Fitting a minibinder to a THUMP domain-containing protein

This site on a THUMP domain-containing protein from Thermoprotei poses a mixed chemical problem. A helix, a strand and a loop present hydrophobic side chains among charged ones and exposed backbone, so a binder must cover the greasy surface while accommodating the polar groups around it.

The target sequence is MGFNLMITHEPGLENYRFILAKLRSAGLNHVLVDKGPSVILLRVEDPYGFTSRLREIAGEIQVVYRVIPVDSVVDPYVEVVAEKARELAEERIPRDRTYRVTLHGRLYWLETRLPAHTMDAVRIIAEKIDRPVSLTNPDYLVYVRSVKLYHRRRYAAVTVTAPSNILTLKSEKP

The starting binder, 79 residues long, is DELSPDLLALLRSDNFDDLLSSGDFLDYMSAEEAERAQRFMIEKLGISPSLFDSSPGTSGRDYVILQEGFIAFLKKLRQ

Computed backbone of the complex, before any changes:
């Protein structure tokens, strides 16, 4: 069972527990799929609607950095992520609408398994996307988040959506 | 040379370098600040104005040229 929603938050088990308690008290149905340092991975019925509901109570969850509806989960390889981003961009971005890439975390080269420098990964991802670019005022984000969880589990979450569909409450500290 | 509160927060951030790498920093710039950065990129960095025309199929190399140009602008401001 995969996840379709990601919550990033201030470090600490207390903040993780607080967030889950808040979800329960707000009647926001979910399944906990996995967690890592400062990241919670959920399965929910409607990830975009879930994010909108969390926006309504943003003042009550200030320990949260971001809430991201996740369109697809793949292994964290540059080439795999780039092909998934291409597929989603073709499906979601109208031909005359602009995009920007956001990449958090580390991706790896498929053949060597070595870590890729972030801007090299961004170059490969952007090369696959046949849409106009606007870095400063995009209609859509190609949002990629590579996460390392406990027990060496790693995933890349890939989302292609309007910037307003991602809830950002404050800047993350790495 | 007044900077928006959002841009000042970015320039003062402990995770400035990480925000630059992810591309998140672009959300902290006002339209006026983005225009200043674009002018800096053209006039001081020699980046072709045609790269700002948002053509379909912008190459990955051109994408990175643009993002690195904005990064250079921000590093200049931080000095």
């Amino acid at each position: 069972m995969g996840f379709n929603l990601m919550i990033t938050h201030e470090p600490g088990l207390e903040n993780y527990r607080f967030i889950l308690a808040k979800l329960r008290s707000a009647g926001l149905n979910h399944v906990l799929v996995d967690k890592g340092p400062s990241v919670i991975l959920l399965r929910v019925e409607d990830p975009y609607g879930f994010t909108s509901r969390l926006r309504e109570i943003a003042g009550e969850i200030q320990v949260v950095y971001r809430v991201i509806p996740v369109d697809s989960v793949v292994d964290p390889y540059v080439e795999v992520v780039a092909e998934k981003a291409r597929e989603l961009a073709e499906e979601r971005i109208p031909r005359d609408r602009t995009y920007r890439v956001t990449l958090h975390g580390r991706l790896y080269w498929l053949e060597t398994r070595l870590p890729a420098h972030t801007m090299d990964a961004v170059r490969i991802i952007a090369e696959k996307i046949d849409r106009p670019v606007s870095l400063t005022n995009p209609d859509y984000l190609v949002y990629v988040r590579s996460v390392k969880l406990y027990h060496r589990r790693r995933y890349a979450a890939v989302t292609v959506t309007a910037p307003s569909n991602i809830l950002t409450l404050k800047s993350e500290k790495p | 040379d007044e900077l928006s509160p959002d841009l000042l927060a970015l320039l003062r951030s402990d995770n400035f370098d990480d925000l630059l790498s992810s591309g998140d920093f672009l959300d902290y710039m006002s339209a006026e600040e983005a225009e200043r950065a674009q002018r800096f990129m053209i006039e001081k960095l020699g980046i072709s104005p045609s790269l700002f025309d948002s053509s379909p199929g912008t190459s990955g190399r051109d994408y990175v040229i643009l993002q690195e140009g904005f990064i250079a602008f921000l590093k200049k401001l931080r000095q």

All structures and binding effects here are computed, and none has been measured. At the outset, binder helices 2 and 3 meet the target's strands around Arg66 and Arg100 to His104. Binder helix 5 lies along the target helix running from Thr118 to Glu127 and reaches the loop bearing Val133, Leu135 and Thr136. Each round alters the best design so far, called the parent.

Per the model, the first change, D14E, probably does not alter affinity for the target. This binder loop position makes no steady contact with either side chain, so lengthening the acid plausibly matters little. The starting design remains the parent.

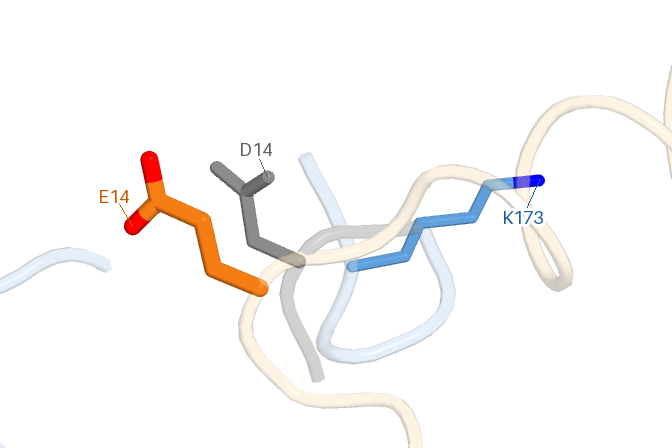
D14E near target Lys173, with the old side chain gray, the new one orange and target residues blue. Throughout, dashed lines are the polar contacts of just the one model drawn; the description keeps to bonds found in a majority of the models.

With G60R, the binder is predicted to hold the target far less firmly. Gly60, in helix 5, hydrogen-bonds through its backbone to target Glu127. An arginine might seem a natural partner for that acid, but the variant has no reliable pose. The helices probably approach too closely here to admit a long side chain, and glycine stays.

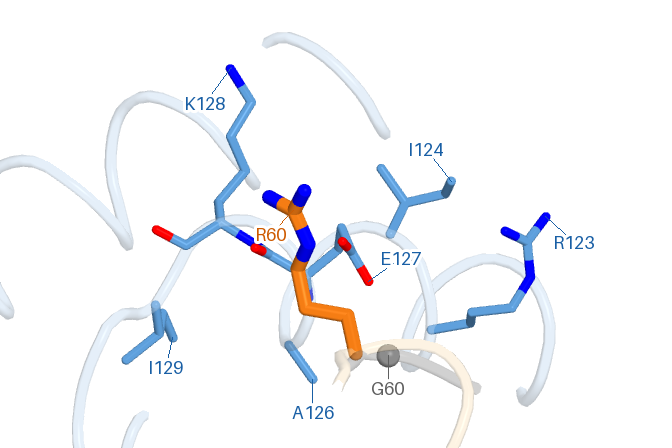
G60R laid onto the parent's pose, with target Arg123, Ala126 and Glu127.

Introduced into the binder, L26F gives improved predicted affinity. Leu26, in helix 3, rests against target Arg100 and Leu135. Phenylalanine keeps both contacts and also reaches Thr136, suggesting that the broad ring better covers the surface between the target's strand and loop. This variant becomes the parent.

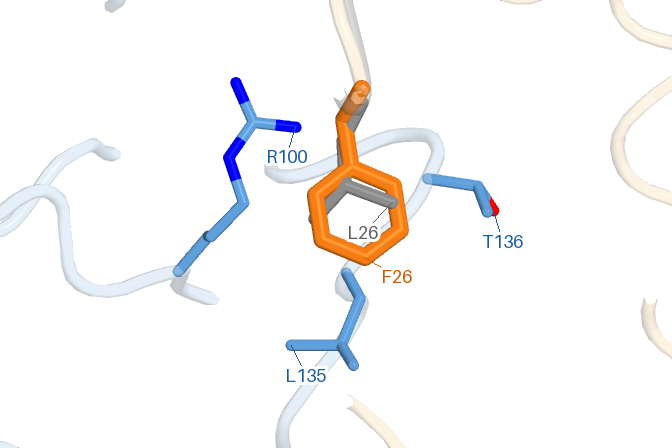
L26F with target Arg100, Leu135 and Thr136.

G23A+A34V+V64Y, compared with the parent, produces much looser modelled binding. Loop position 23 only grazes the target either way, Val34 in helix 4 still meets target Thr136, and Tyr64 in helix 5 still meets Met119 and Arg123. Elsewhere, despite some new packing, binder Asp27 loses its salt bridge to target Arg100, and binder Ser22 and Pro56 lose packing contacts. Added bulk may disturb the fit, but no single change can be blamed, and all are dropped.

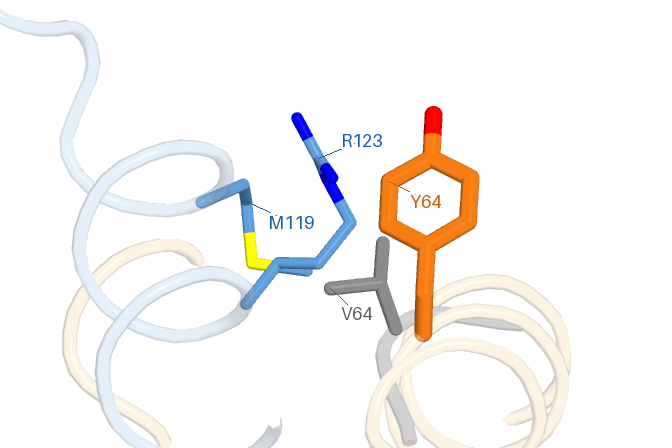
V64Y with target Met119 and Arg123.

For Y28R, the computed result is a large loss of binding relative to the parent. In the parent, Tyr28 of helix 3 lies against target Pro174. Arginine instead hydrogen-bonds to Ser171, and the pose shifts. New hydrogen bonds form from helix 2, but those from binder Asp24 to target His104 and binder Gly60 to target Glu127 disappear. The ring may help seat the binder, and it is retained.

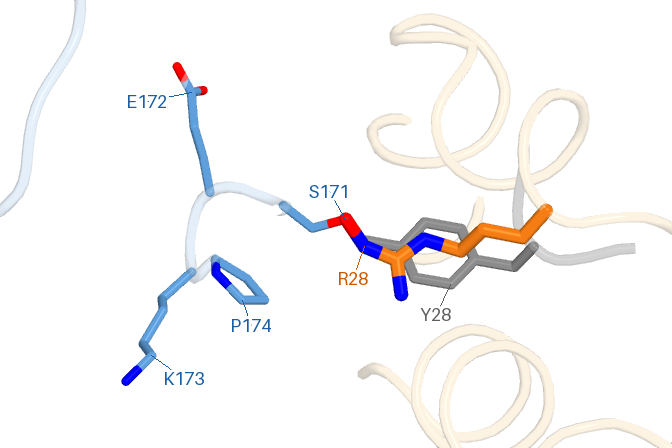
Y28R with target Ser171 through Pro174.

In the G57P variant, the predicted interaction is weakened. Gly57, in the loop before helix 5, only brushes target Asp130 and Arg131. Proline gains packing against target Val133, but binder Thr58 loses its contact with that residue, and binder Tyr63 loses target Tyr99. Proline's restricted backbone may reshape the loop at its neighbors' expense. The parent stands.

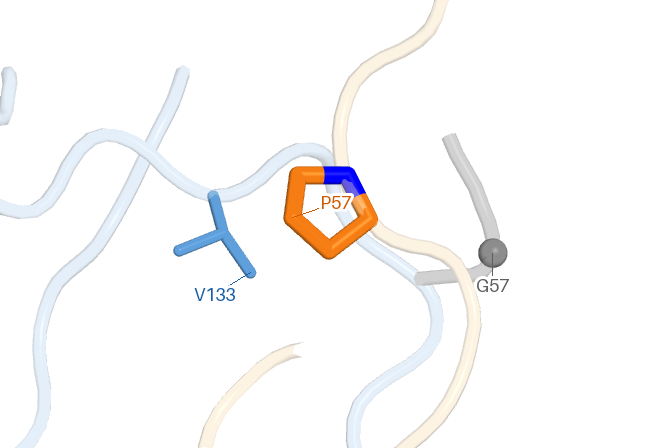
G57P with target Val133, the old binder laid onto the new pose.

According to the model, D27Y probably lowers affinity sharply. Asp27, in helix 3, forms a salt bridge with target Arg100. Tyrosine removes the charge and adds bulk, either of which could explain why the variant finds no dependable pose. Aspartate stays.

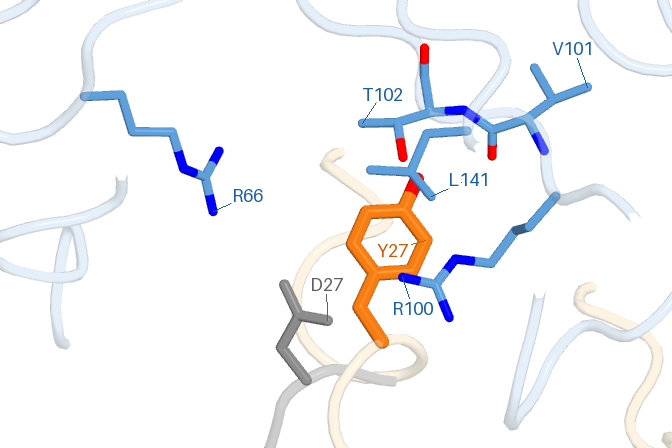
D27Y laid onto the parent's pose, with target Arg66, Arg100 and Thr102.

With Q67D, the binder is expected to grip the target much less firmly. Gln67, in helix 5, lies against target Met119, and the variant cannot be placed with confidence. Aspartate is shorter, charged and less comfortable in a helix, so it is probably a poor cover for methionine. The change is discarded.

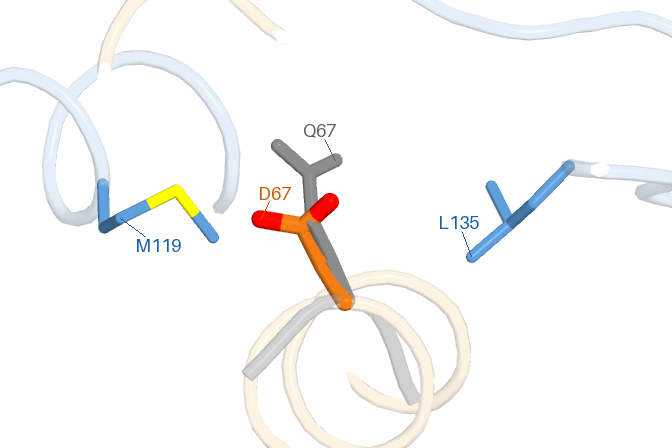
Q67D laid onto the parent's pose, with target Met119 and Leu135.

Introducing S13T+F26Y+Y63Q leaves predicted affinity badly compromised. Loop position 13 draws back from target Pro174, and Tyr26 keeps target Arg100 and Leu135 but misses Thr136. Tyr63, in helix 5, normally nestles among target Tyr99, Val101, Val122, Ala126, Val133 and Leu135 while hydrogen-bonding to the Val101 backbone. Glutamine preserves that bond but gives up Tyr99, Val122 and Ala126, and nearby contacts rearrange. Underfilling this pocket is a plausible cause, though the changes are not separated. None is kept.

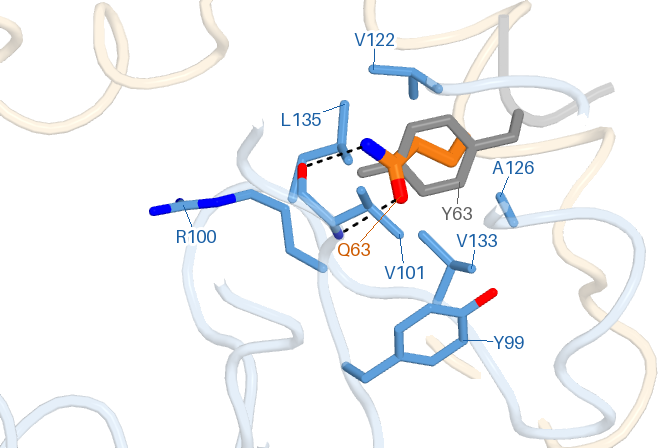
Y63Q with target Tyr99, Val101, Val122, Ala126, Val133 and Leu135.

Set against the parent, Y63D produces far looser computed binding. This time the pocket residue changes alone, and no credible pose emerges. Aspartate would leave the ring's space largely empty and bury a charge among hydrophobic side chains. Tyr63 therefore looks like an anchor, and it stays.

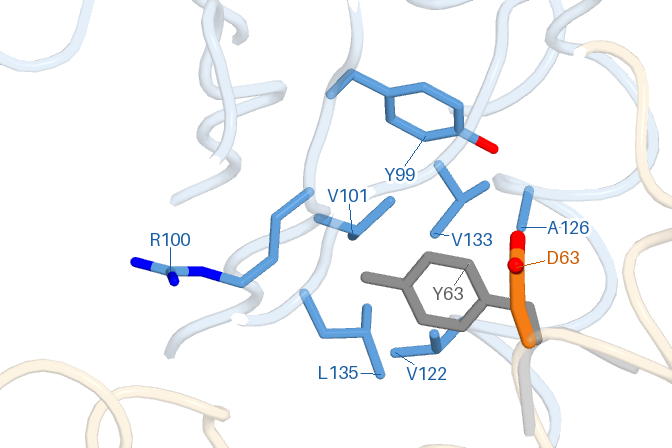
Y63D laid onto the parent's pose, with target Val101, Val122, Val133 and Leu135.

For D24E+F26L+R61D, the modelled result is rough parity with the parent. Glu24, in helix 3, keeps the salt bridge to target Arg66, but loses the His104 hydrogen bond and approaches the like-charged Glu172. Leu26 gives up target Thr136. In helix 5, Arg61 scarcely reaches target Arg123 and Glu127, whereas Asp61 forms a salt bridge with Arg123. That gain may offset the losses, but the parent is unchanged.

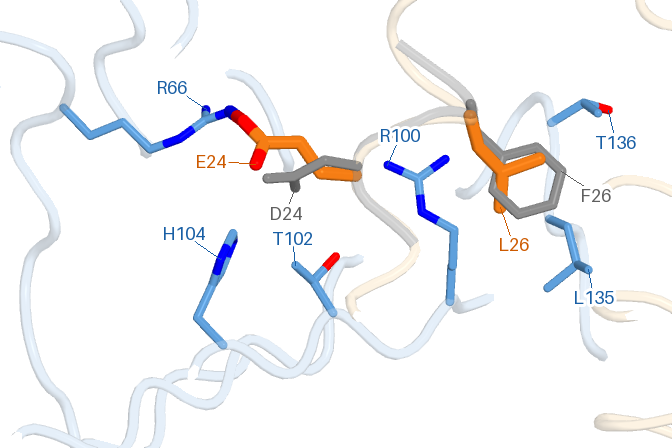
D24E and F26L with target Arg66, Arg100, His104, Leu135 and Thr136.

In the L19V variant, the interaction is predicted to weaken. Leu19, in helix 2, touches target Pro174, while the shorter valine makes no lasting contact. Binder Asn15 picks up Pro174, and binder Tyr63 loses target Tyr99. Reduced reach or valine's poorer fit to a helix could be responsible, and leucine stays.

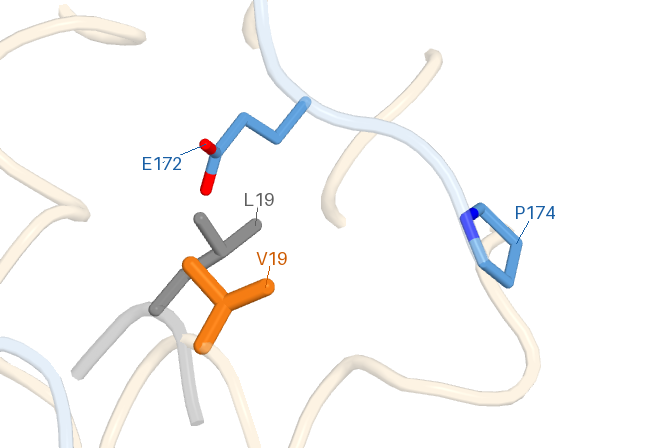
L19V with target Glu172 and Pro174.

The model suggests that A9M+D24E+S55L leaves affinity about the same. Position 9 in helix 1 and loop position 55 have at most glancing contact, before or after. Glu24 again pairs with target Arg66, and packs against His104 instead of hydrogen-bonding to it. Either acid seems able to serve here, and the parent stands.

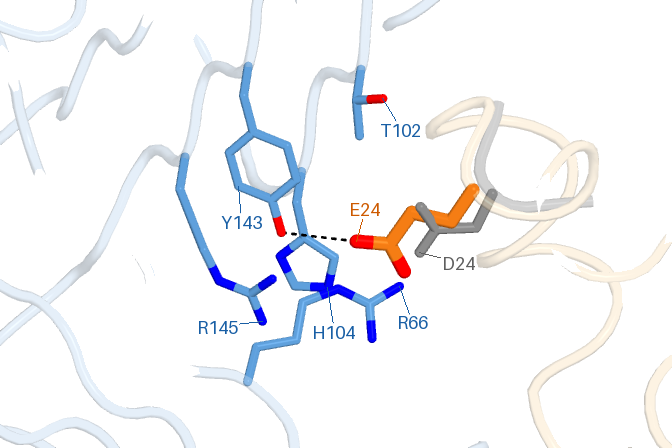
D24E with target Arg66 and His104.

With R61N, the binder is predicted to hold the target about as firmly. Like arginine, asparagine only skims target Arg123 and Glu127. Merely removing the positive charge apparently achieves little, and the change is not adopted.

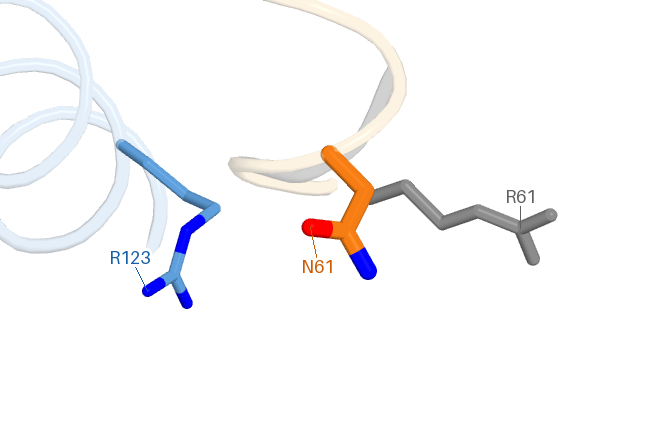
R61N with target Arg123.

Introduced together, G57R+R61D+F70Y give improved computed affinity. Where glycine hardly made contact, Arg57 forms a salt bridge with target Glu127, hydrogen-bonds to its backbone and lies against Asp130. Asp61 again pairs with target Arg123, while Tyr70, in helix 5, keeps phenylalanine's contacts with target Leu135 and Thr136. Packing from binder Pro56 to target Pro132 and binder Tyr63 to target Tyr99 is lost. Matching both charges on the target helix is an attractive explanation, although no change is isolated. This variant becomes the parent.

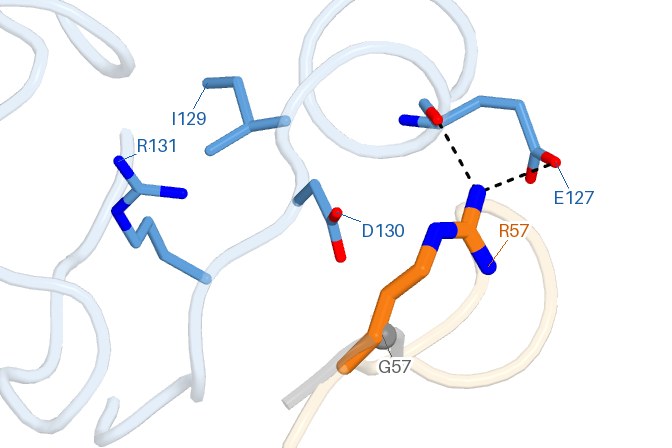
G57R with target Glu127, Ile129, Asp130 and Arg131.

F26L, compared with this new parent, produces looser predicted binding. Leucine retains target Arg100 and Leu135 but again falls short of Thr136. This mirrors the earlier L26F result and supports the idea that the ring's coverage matters. Phe26 stays.

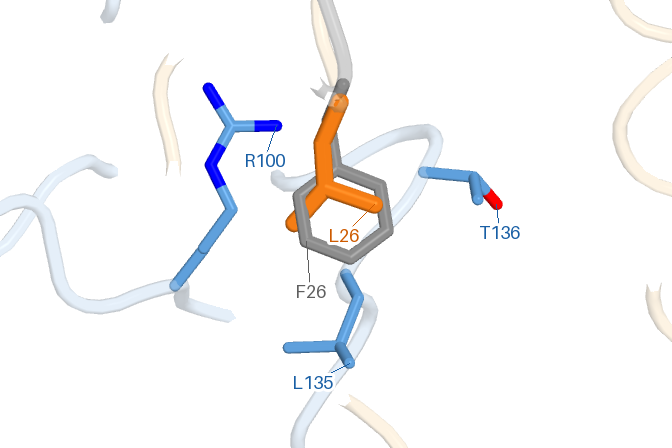
F26L with target Arg100, Leu135 and Thr136.

For D27L, the modelled result is a large loss relative to the parent. Leucine cannot form the salt bridge to target Arg100, and no trustworthy pose results. Since it is much nearer aspartate in size than tyrosine is, the missing carboxylate is the likelier explanation for both outcomes. Asp27 is retained.

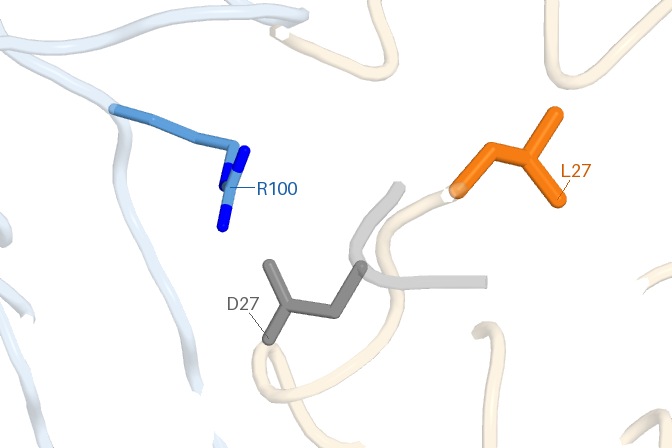
D27L laid onto the parent's pose, with target Arg100.

In the F26I variant, the computed interaction is weakened. Isoleucine reaches target Leu135 and Thr136 but loses Arg100, so touching Thr136 is evidently not enough. Of the residues tried here, only phenylalanine spans all three, and the parent stands.

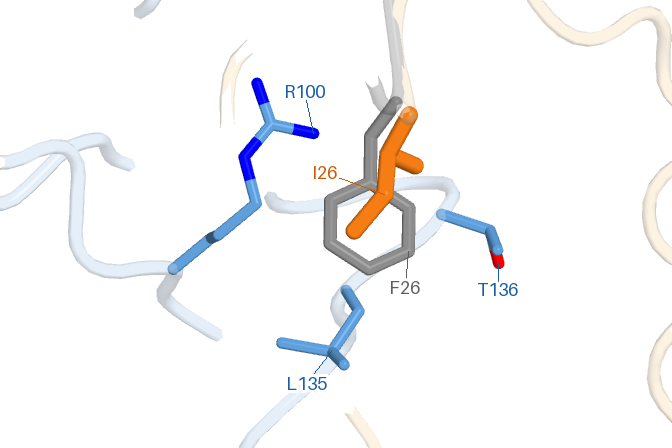
F26I with target Arg100, Leu135 and Thr136.

The best design overall carries L26F+G57R+R61D+F70Y. It has a confidently modelled interface and is predicted to bind far better than the start.

Its sequence is DELSPDLLALLRSDNFDDLLSSGDFFDYMSAEEAERAQRFMIEKLGISPSLFDSSPRTSGDDYVILQEGYIAFLKKLRQ

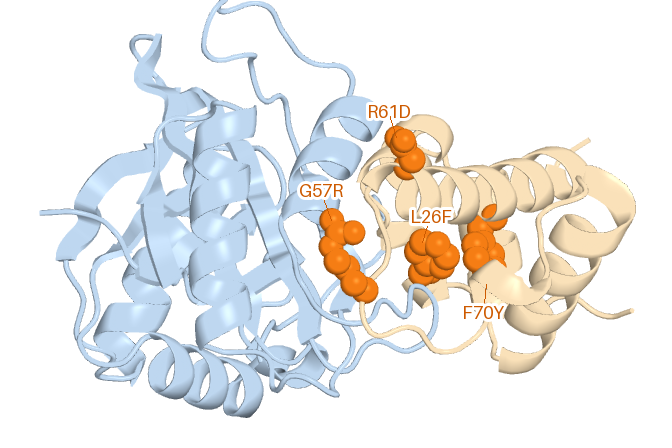
The final complex, with the target pale blue, the binder pale orange and side chains that differ from the start as orange spheres.

For this target, the predictions favor two aromatic anchors. Tyrosine at binder position 63 fills the pocket around target Val101, Val122, Ala126, Val133 and Leu135 and hydrogen-bonds to the strand backbone. Phenylalanine at 26 spans target Arg100, Leu135 and Thr136. Around them, the predictions favor aspartate at 27 for target Arg100, glycine at 60 where the helices meet, and glutamine at 67 over target Met119. Either acid at 24 appears to suit target Arg66, and Leu19 and Tyr28 are best kept on the binder's flank. Arginine at 57 for target Glu127, aspartate at 61 for target Arg123 and tyrosine at 70 are favored as a set, with their individual shares unresolved.

The predictions argue against uncharged replacements at binder position 27, a long side chain at 60, aspartate at 63 or 67, leucine or isoleucine at 26, proline at 57, valine at 19 and arginine at 28. Overall, they favor rings that cover the target's hydrophobic surface, with complementary charges around the rim.